# Designing a minibinder for an NYN domain-containing protein

The target is an NYN domain-containing protein. Its binding site combines helices bearing aromatic and aliphatic side chains, an arginine-containing loop and an acidic tail.

Target sequence: MIFYPQERIGLFIDGSNLYAAARALGFDIDYKRLLELFAAKGRLIRAFYYTALVEDQEYSPIRPLVDWLDYNGYTMVTKPTKEFTDATGRRKIKGNMDIELAIDVMEMAPHLDHIVLFSGDGDFRRLVDAVQRKGLRVTVVSTVRSQPPMVADELRRQADTFIELLDLEPSIARAPLHREPPPSALAASHHDDDDEDDEDDEDEDDQIDQYMPK

Starting binder, 72 residues: RRSRAARRMDRLQQIIMDHIDDLPQELKDEFEQFLEDMAHLDLSPREIRRRFRRFQRRQVRKHPDFFERARR

Here is the predicted structure of the unmutated complex.
Amino acid sequence: MIFYPQERIGLFIDGSNLYAAARALGFDIDYKRLLELFAAKGRLIRAFYYTALVEDQEYSPIRPLVDWLDYNGYTMVTKPTKEFTDATGRRKIKGNMDIELAIDVMEMAPHLDHIVLFSGDGDFRRLVDAVQRKGLRVTVVSTVRSQPPMVADELRRQADTFIELLDLEPSIARAPLHREPPPSALAASHHDDDDEDDEDDEDEDDQIDQYMPK
Amino acid sequence: RRSRAARRMDRLQQIIMDHIDDLPQELKDEFEQFLEDMAHLDLSPREIRRRFRRFQRRQVRKHPDFFERARR
Repeated sequence: MIFYPQERIGLFIDGSNLYAAARALGFDIDYKRLLELFAAKGRLIRAFYYTALVEDQEYSPIRPLVDWLDYNGYTMVTKPTKEFTDATGRRKIKGNMDIELAIDVMEMAPHLDHIVLFSGDGDFRRLVDAVQRKGLRVTVVSTVRSQPPMVADELRRQADTFIELLDLEPSIARAPLHREPPPSALAASHHDDDDEDDEDDEDEDDQIDQYMPK
Repeated sequence: RRSRAARRMDRLQQIIMDHIDDLPQELKDEFEQFLEDMAHLDLSPREIRRRFRRFQRRQVRKHPDFFERARR
């Protein structure tokens, strides 16, 4: 048994890493079901979700997600960061949450028996080792079933338990929904750089305002 | 400073949260996924605005009774 019912459990979710893993596996995560799954395995103390927040942006799509997941039982941890354009012309967010996550893990360690790390990033190997030396058990959730695999071998080998994310699908997946496809990398970067005419889309907003508070 | 699109997103989210107890389950599920996609896909500001407008229109069309009840 990899979980004991009396264990104090902490979830530590690398938001963008988990999103990318689930997308690569072809399913969407129901975050309420994810929380319920681990609450059934032991004494769930906290579930932390880590994501960068783009600094000085007039509109940040991450802020509504932060508010939503916070309402739904997650402790949200954000860090201001900057947006940039990579060598392929795609817009990227500079920065990661590794340090923030690691500090929280080490500060929470006296209050936990078992941490569940949702990331495949090999940079966490030393953190996992340090937490284990404090007497905690560490489960890593990521995937070897995507192409390419998204978990570093050294991280998987360091963990006390590795859970393949695809094996969780029956327990945490959302039913298929209508979704728009991701943009192509070249089209997205080219579109973002040159286009200033959004007026056609704005005219449609007037009808929706009729059904919303002023 | 917030754009018009940001203010409309806040209004939609406020309506959803104010009526969470009678929210259609499909709308709740689609909203969470929409927010996650907007946050983690590498989208331009224009594409974010376009997807948000399409999402809003679709939800009003699919759940007219909900949005009628939420009207002020």

All structures and binding outcomes here are computed predictions, not measurements. Each candidate adds mutations to the current lead, the best binder so far, and is compared with it.

## Around the end of binder helix 2

What does S44A do in a binder loop, where serine only grazes target A188? It is predicted to be harmless but no help, so the starting design remains the current lead. Alanine just brushes target R91, suggesting that neither side chain contributes much.

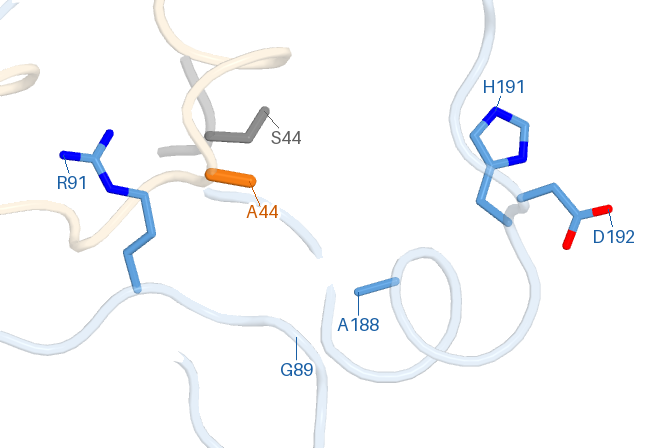
S44A near target R91 and A188, with the old side chain gray, the new one orange and target residues blue. The close-ups each come from a single predicted structure, whose polar contacts are dashed; only those that persist from model to model count as bonds in the text.

What happens with A39L and R72K together? Binder A39 rests against target I62 and L65, while the terminal R72 has no lasting partner. Predicted affinity falls, and the pair is dropped. Leucine adds target T51 and lysine stays unengaged, but binder L35 loses target W68. The extra bulk may shift helix 2, though its effect is not isolated.

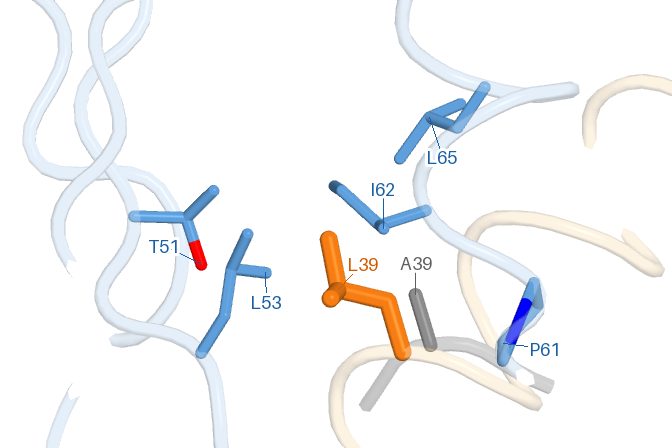
A39L among target T51, I62 and L65.

How does I20Q with H40F fare? Binder I20, in a loop, lies against target W68 and Y71. H40, in helix 2, meets target G15, S16 and Y19 and hydrogen-bonds to Y49. This candidate is predicted to bind more tightly and becomes the current lead. Glutamine keeps both aromatic neighbors and adds a hydrogen bond to target N72, while phenylalanine trades the Y49 bond for contact with target L65. The polar link, the nonpolar packing or both could be responsible.

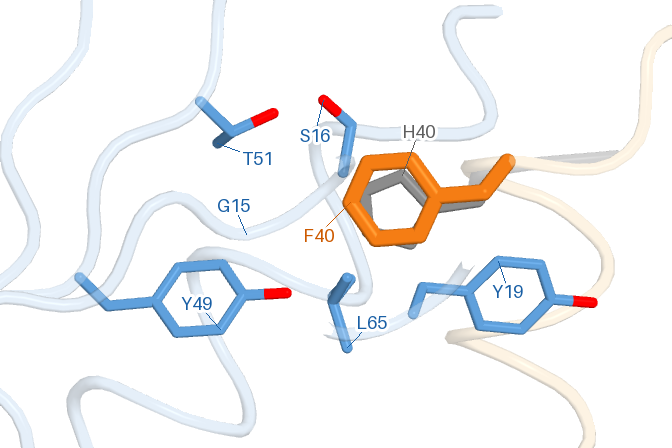
H40F beside target G15, S16, Y19, Y49 and L65.

## The target's long loop and aromatic patches

Does R46S matter in helix 3, where arginine leans on target H191? Predicted affinity is essentially unchanged, and arginine stays. Serine only skims target D192, so this position probably bears little of the load.

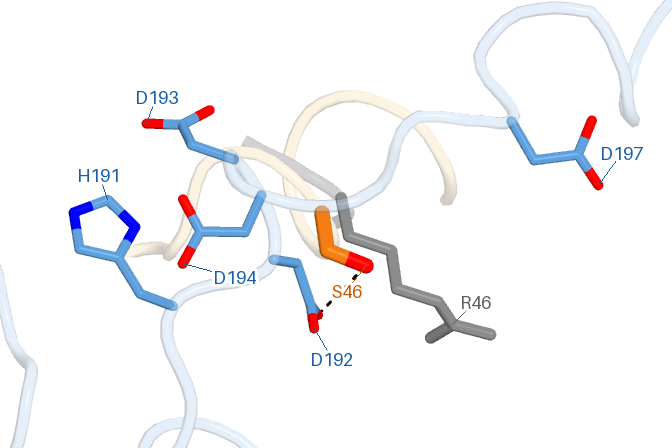
R46S near target H191 and D192.

What about D37M in helix 2, where aspartate hydrogen-bonds to target Y19 and forms a salt bridge with R179? Predicted affinity decreases sharply, and aspartate is retained. Methionine touches target Y19 and E180 but cannot replace those polar bonds, which likely explains the loss. Binder Q20 also loses its bond to target N72.

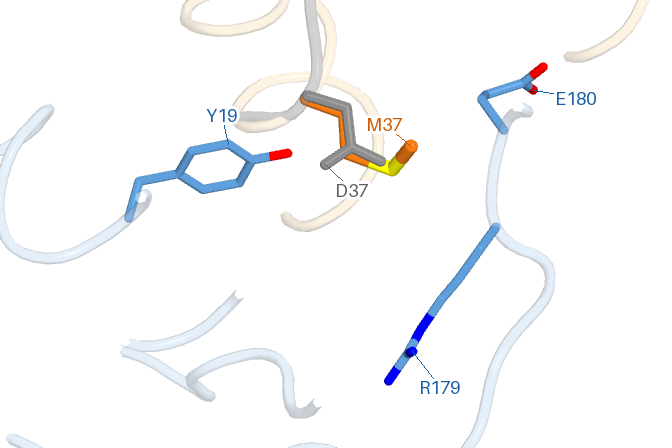
D37M with target Y19, R179 and E180.

What follows from M17I and Q20M? Binder M17, in helix 1, contacts target D67, W68 and Y71, while Q20 shares those rings and bonds to target N72. The candidate is predicted to bind more weakly and is set aside. Isoleucine reaches only Y71, and methionine keeps the rings without the hydrogen bond. Either loss could matter.

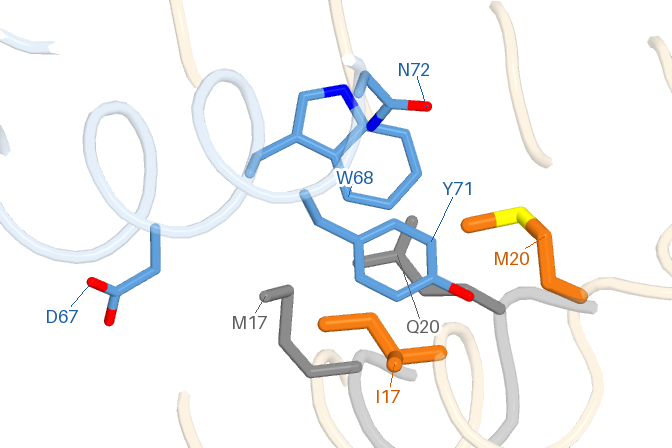
M17I and Q20M against target D67, W68, Y71 and N72.

How do E30V and D37N affect helix 2? Binder E30 touches target L177, and D37 engages target Y19 and R179. The predicted effect is strongly negative, so neither is kept. The binder cannot be placed reliably, leaving its new contacts unknown. Losing the charge at position 37 would fit the D37M result, but E30V may contribute.

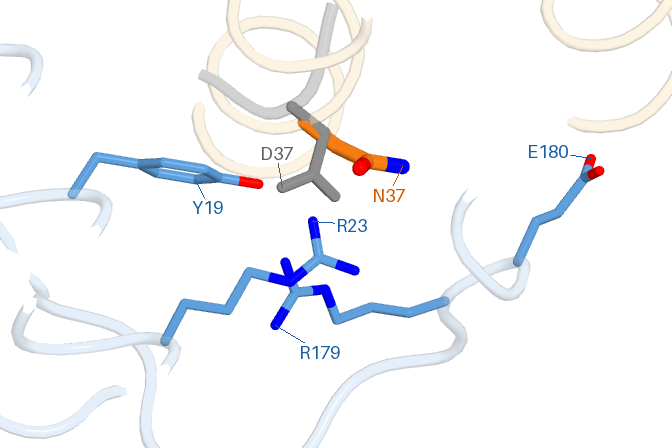
D37N, overlaid on the current lead's pose, near target Y19 and R179.

## The target's tail and the surface around its Y31

What does Q56Y change in helix 3, where glutamine sits against target I208? Predicted affinity rises, making this the current lead. The tyrosine has no consistent target partner in this model, so the contacts do not explain the gain.

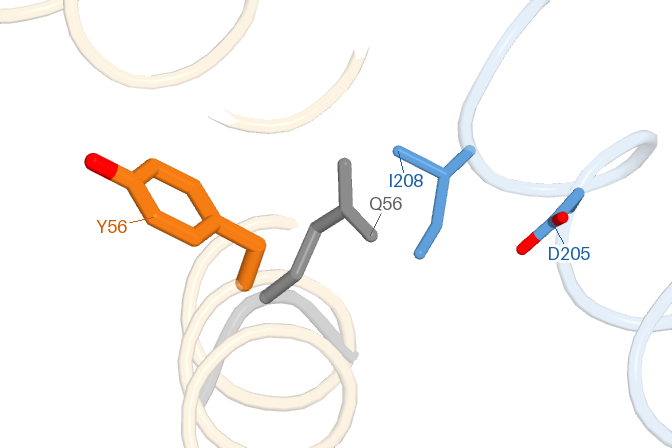
Q56Y near target D205 and I208.

How does L12F combine with E36L? Binder L12, in helix 1, touches target I208 and M212. E36, in helix 2, lies among target Y19, Y31 and L65 and hydrogen-bonds to Y31. Predicted affinity increases, and both mutations are carried forward. Phenylalanine retains only M212, while leucine keeps glutamate's neighbors without the bond. Binder Y56 now hydrogen-bonds to the backbone of target I208. Removing a charge from largely nonpolar surroundings plausibly helps, although neither mutation is tested alone.

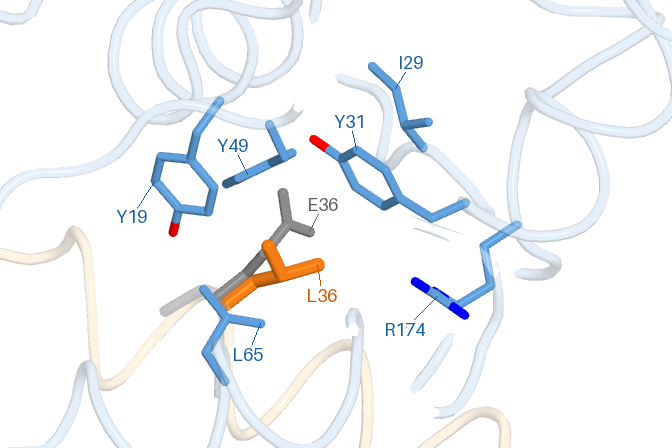
E36L among target Y19, Y31 and L65.

What if L36A accompanies R53M? Binder L36 contacts target Y19, Y31 and L65, and R53, in helix 3, forms salt bridges with target D201 and E204. The pair is predicted to be harmful and is discarded. Alanine reaches only Y19, while methionine lies against target E204 and I208 with no charge to pair. Poorer filling, lost salt bridges or both may account for this.

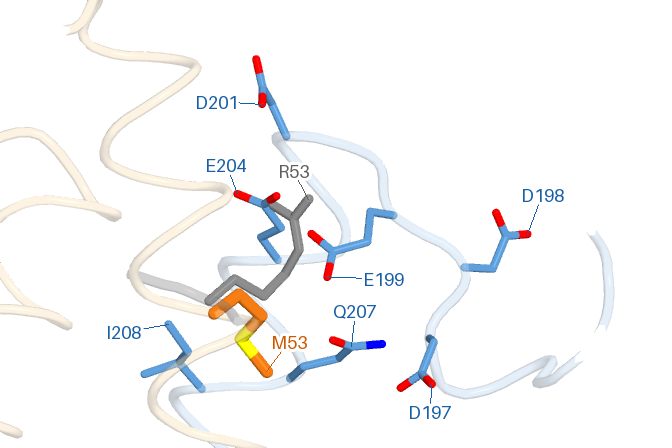
R53M beside target D201, E204 and I208.

Does I15L make a difference in helix 1, where isoleucine meets target M212 and P213? Predicted affinity holds about level, and the current lead stands. Leucine keeps only P213, but binder Y56 picks up target M212, perhaps compensating.

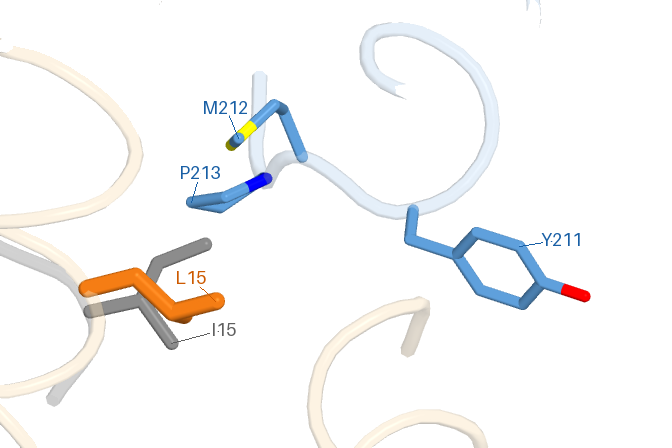
I15L near target Y211, M212 and P213.

## Around target R174 and W68

What comes of D29Y with M38L in helix 2? Binder D29 sits near the like-charged target D30 and makes a backbone hydrogen bond with target R174. M38 hardly reaches target Y59 and P61. Predicted affinity falls, and both are left behind. Tyrosine keeps the bond, spreads over target R174, A175 and L177, and bonds to A175's backbone, while leucine remains marginal. Binder Y56 loses its bond to target I208, but the richer local contacts do not explain the decline.

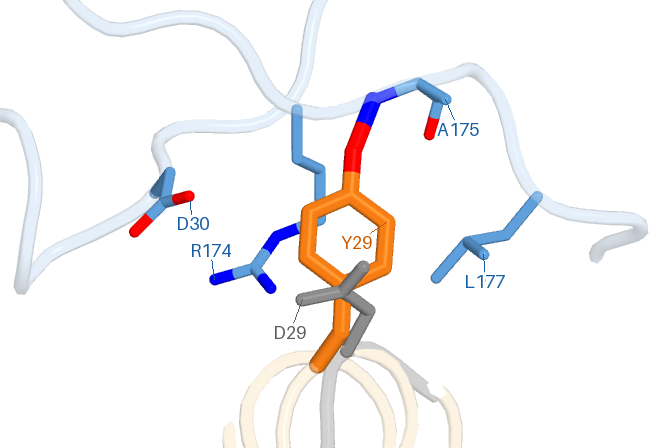
D29Y beside target D30, R174, A175 and L177.

Where do E32K and Y56V leave the design? Binder E32, in helix 2, nestles against target Y31, W68 and R174, near D30. It hydrogen-bonds to W68 and Y31's backbone and forms a salt bridge with R174. Binder Y56 touches and bonds to target I208. The candidate is predicted to bind much more weakly and is not adopted. Lysine merely touches W68, and valine touches I208 without bonding. Reversing the charge beside R174 is a likely cause, though the lost tyrosine may share the blame.

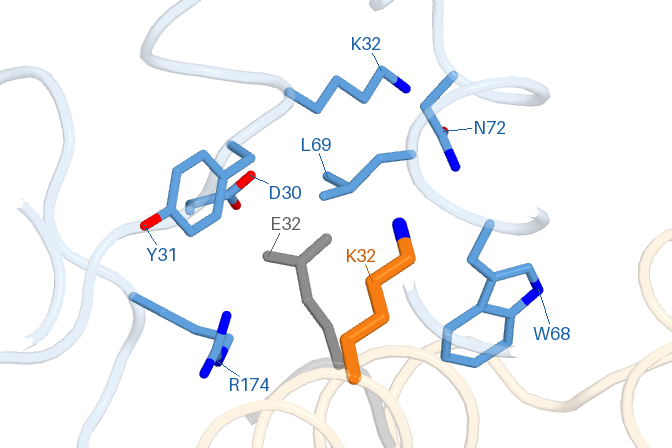
E32K among target D30, Y31, W68 and R174.

What is the effect of Q33W with F40N in helix 2? Binder Q33 contacts target D28, R174 and L177, hydrogen-bonding to R174, while F40 covers target G15, S16, Y19 and L65. Predicted affinity decreases steeply, so the current lead is unchanged. Tryptophan lies against target Y19, D28 and R179 without the R174 bond, and asparagine retains only Y19. Both the missing bond and the reduced nonpolar cover could contribute.

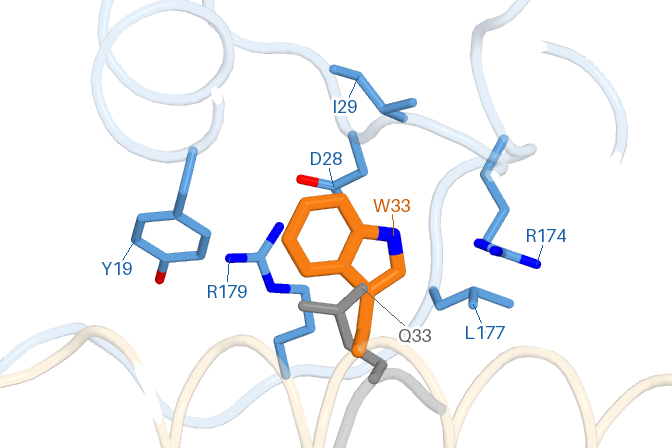
Q33W near target Y19, D28, R174, L177 and R179.

How does the binder respond to Q20P, where glutamine touches target W68 and Y71 and bonds to N72? The predicted effect is negative, and glutamine stays. Proline keeps only Y71. It cannot make the side-chain hydrogen bond, and its rigid backbone may also reshape the loop.

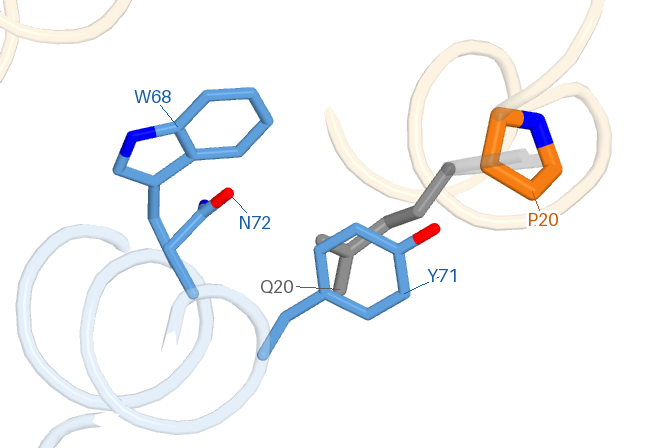
Q20P beside target W68, Y71 and N72.

## The whole interface

The best design carries L12F, I20Q, E36L, H40F and Q56Y, and is predicted to bind far more tightly than the starting binder.

Final sequence: RRSRAARRMDRFQQIIMDHQDDLPQELKDEFEQFLLDMAFLDLSPREIRRRFRRFYRRQVRKHPDFFERARR

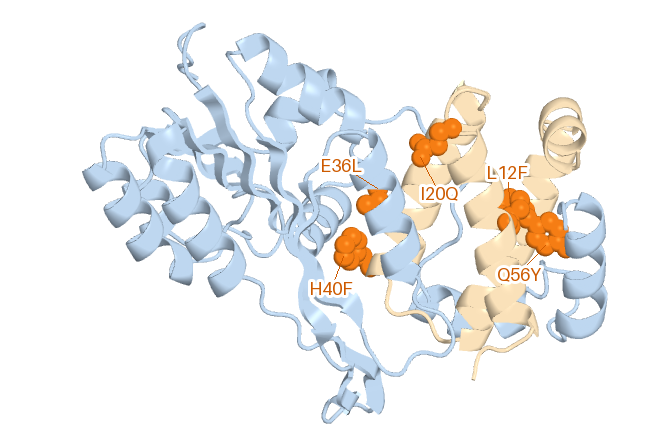
The final complex, with the target pale blue, the binder pale orange and side chains that differ from the start as orange spheres.

The predictions favor an interface built on binder helix 2, with substantial nonpolar side chains, L36 and F40, against target Y19 and L65. Around them, they favor matched polar partners: acidic binder E32 and D37 opposite target R174 and R179, and binder Q33 and Q20 hydrogen-bonding to target R174 and N72. Toward the tail, they favor tyrosine at binder position 56, for unclear reasons, and possibly F12 and a positive charge at 53. Among these positions, only 20, 37 and 56 are tested singly, so the other preferences are less certain.

Binder positions 15, 44 and 46 tolerate the substitutions tried. The predictions argue against removing or reversing paired charges, shrinking positions 36 and 40, enlarging 39 or putting proline at 20. Extra contacts alone, as with tyrosine at 29, do not ensure higher predicted affinity.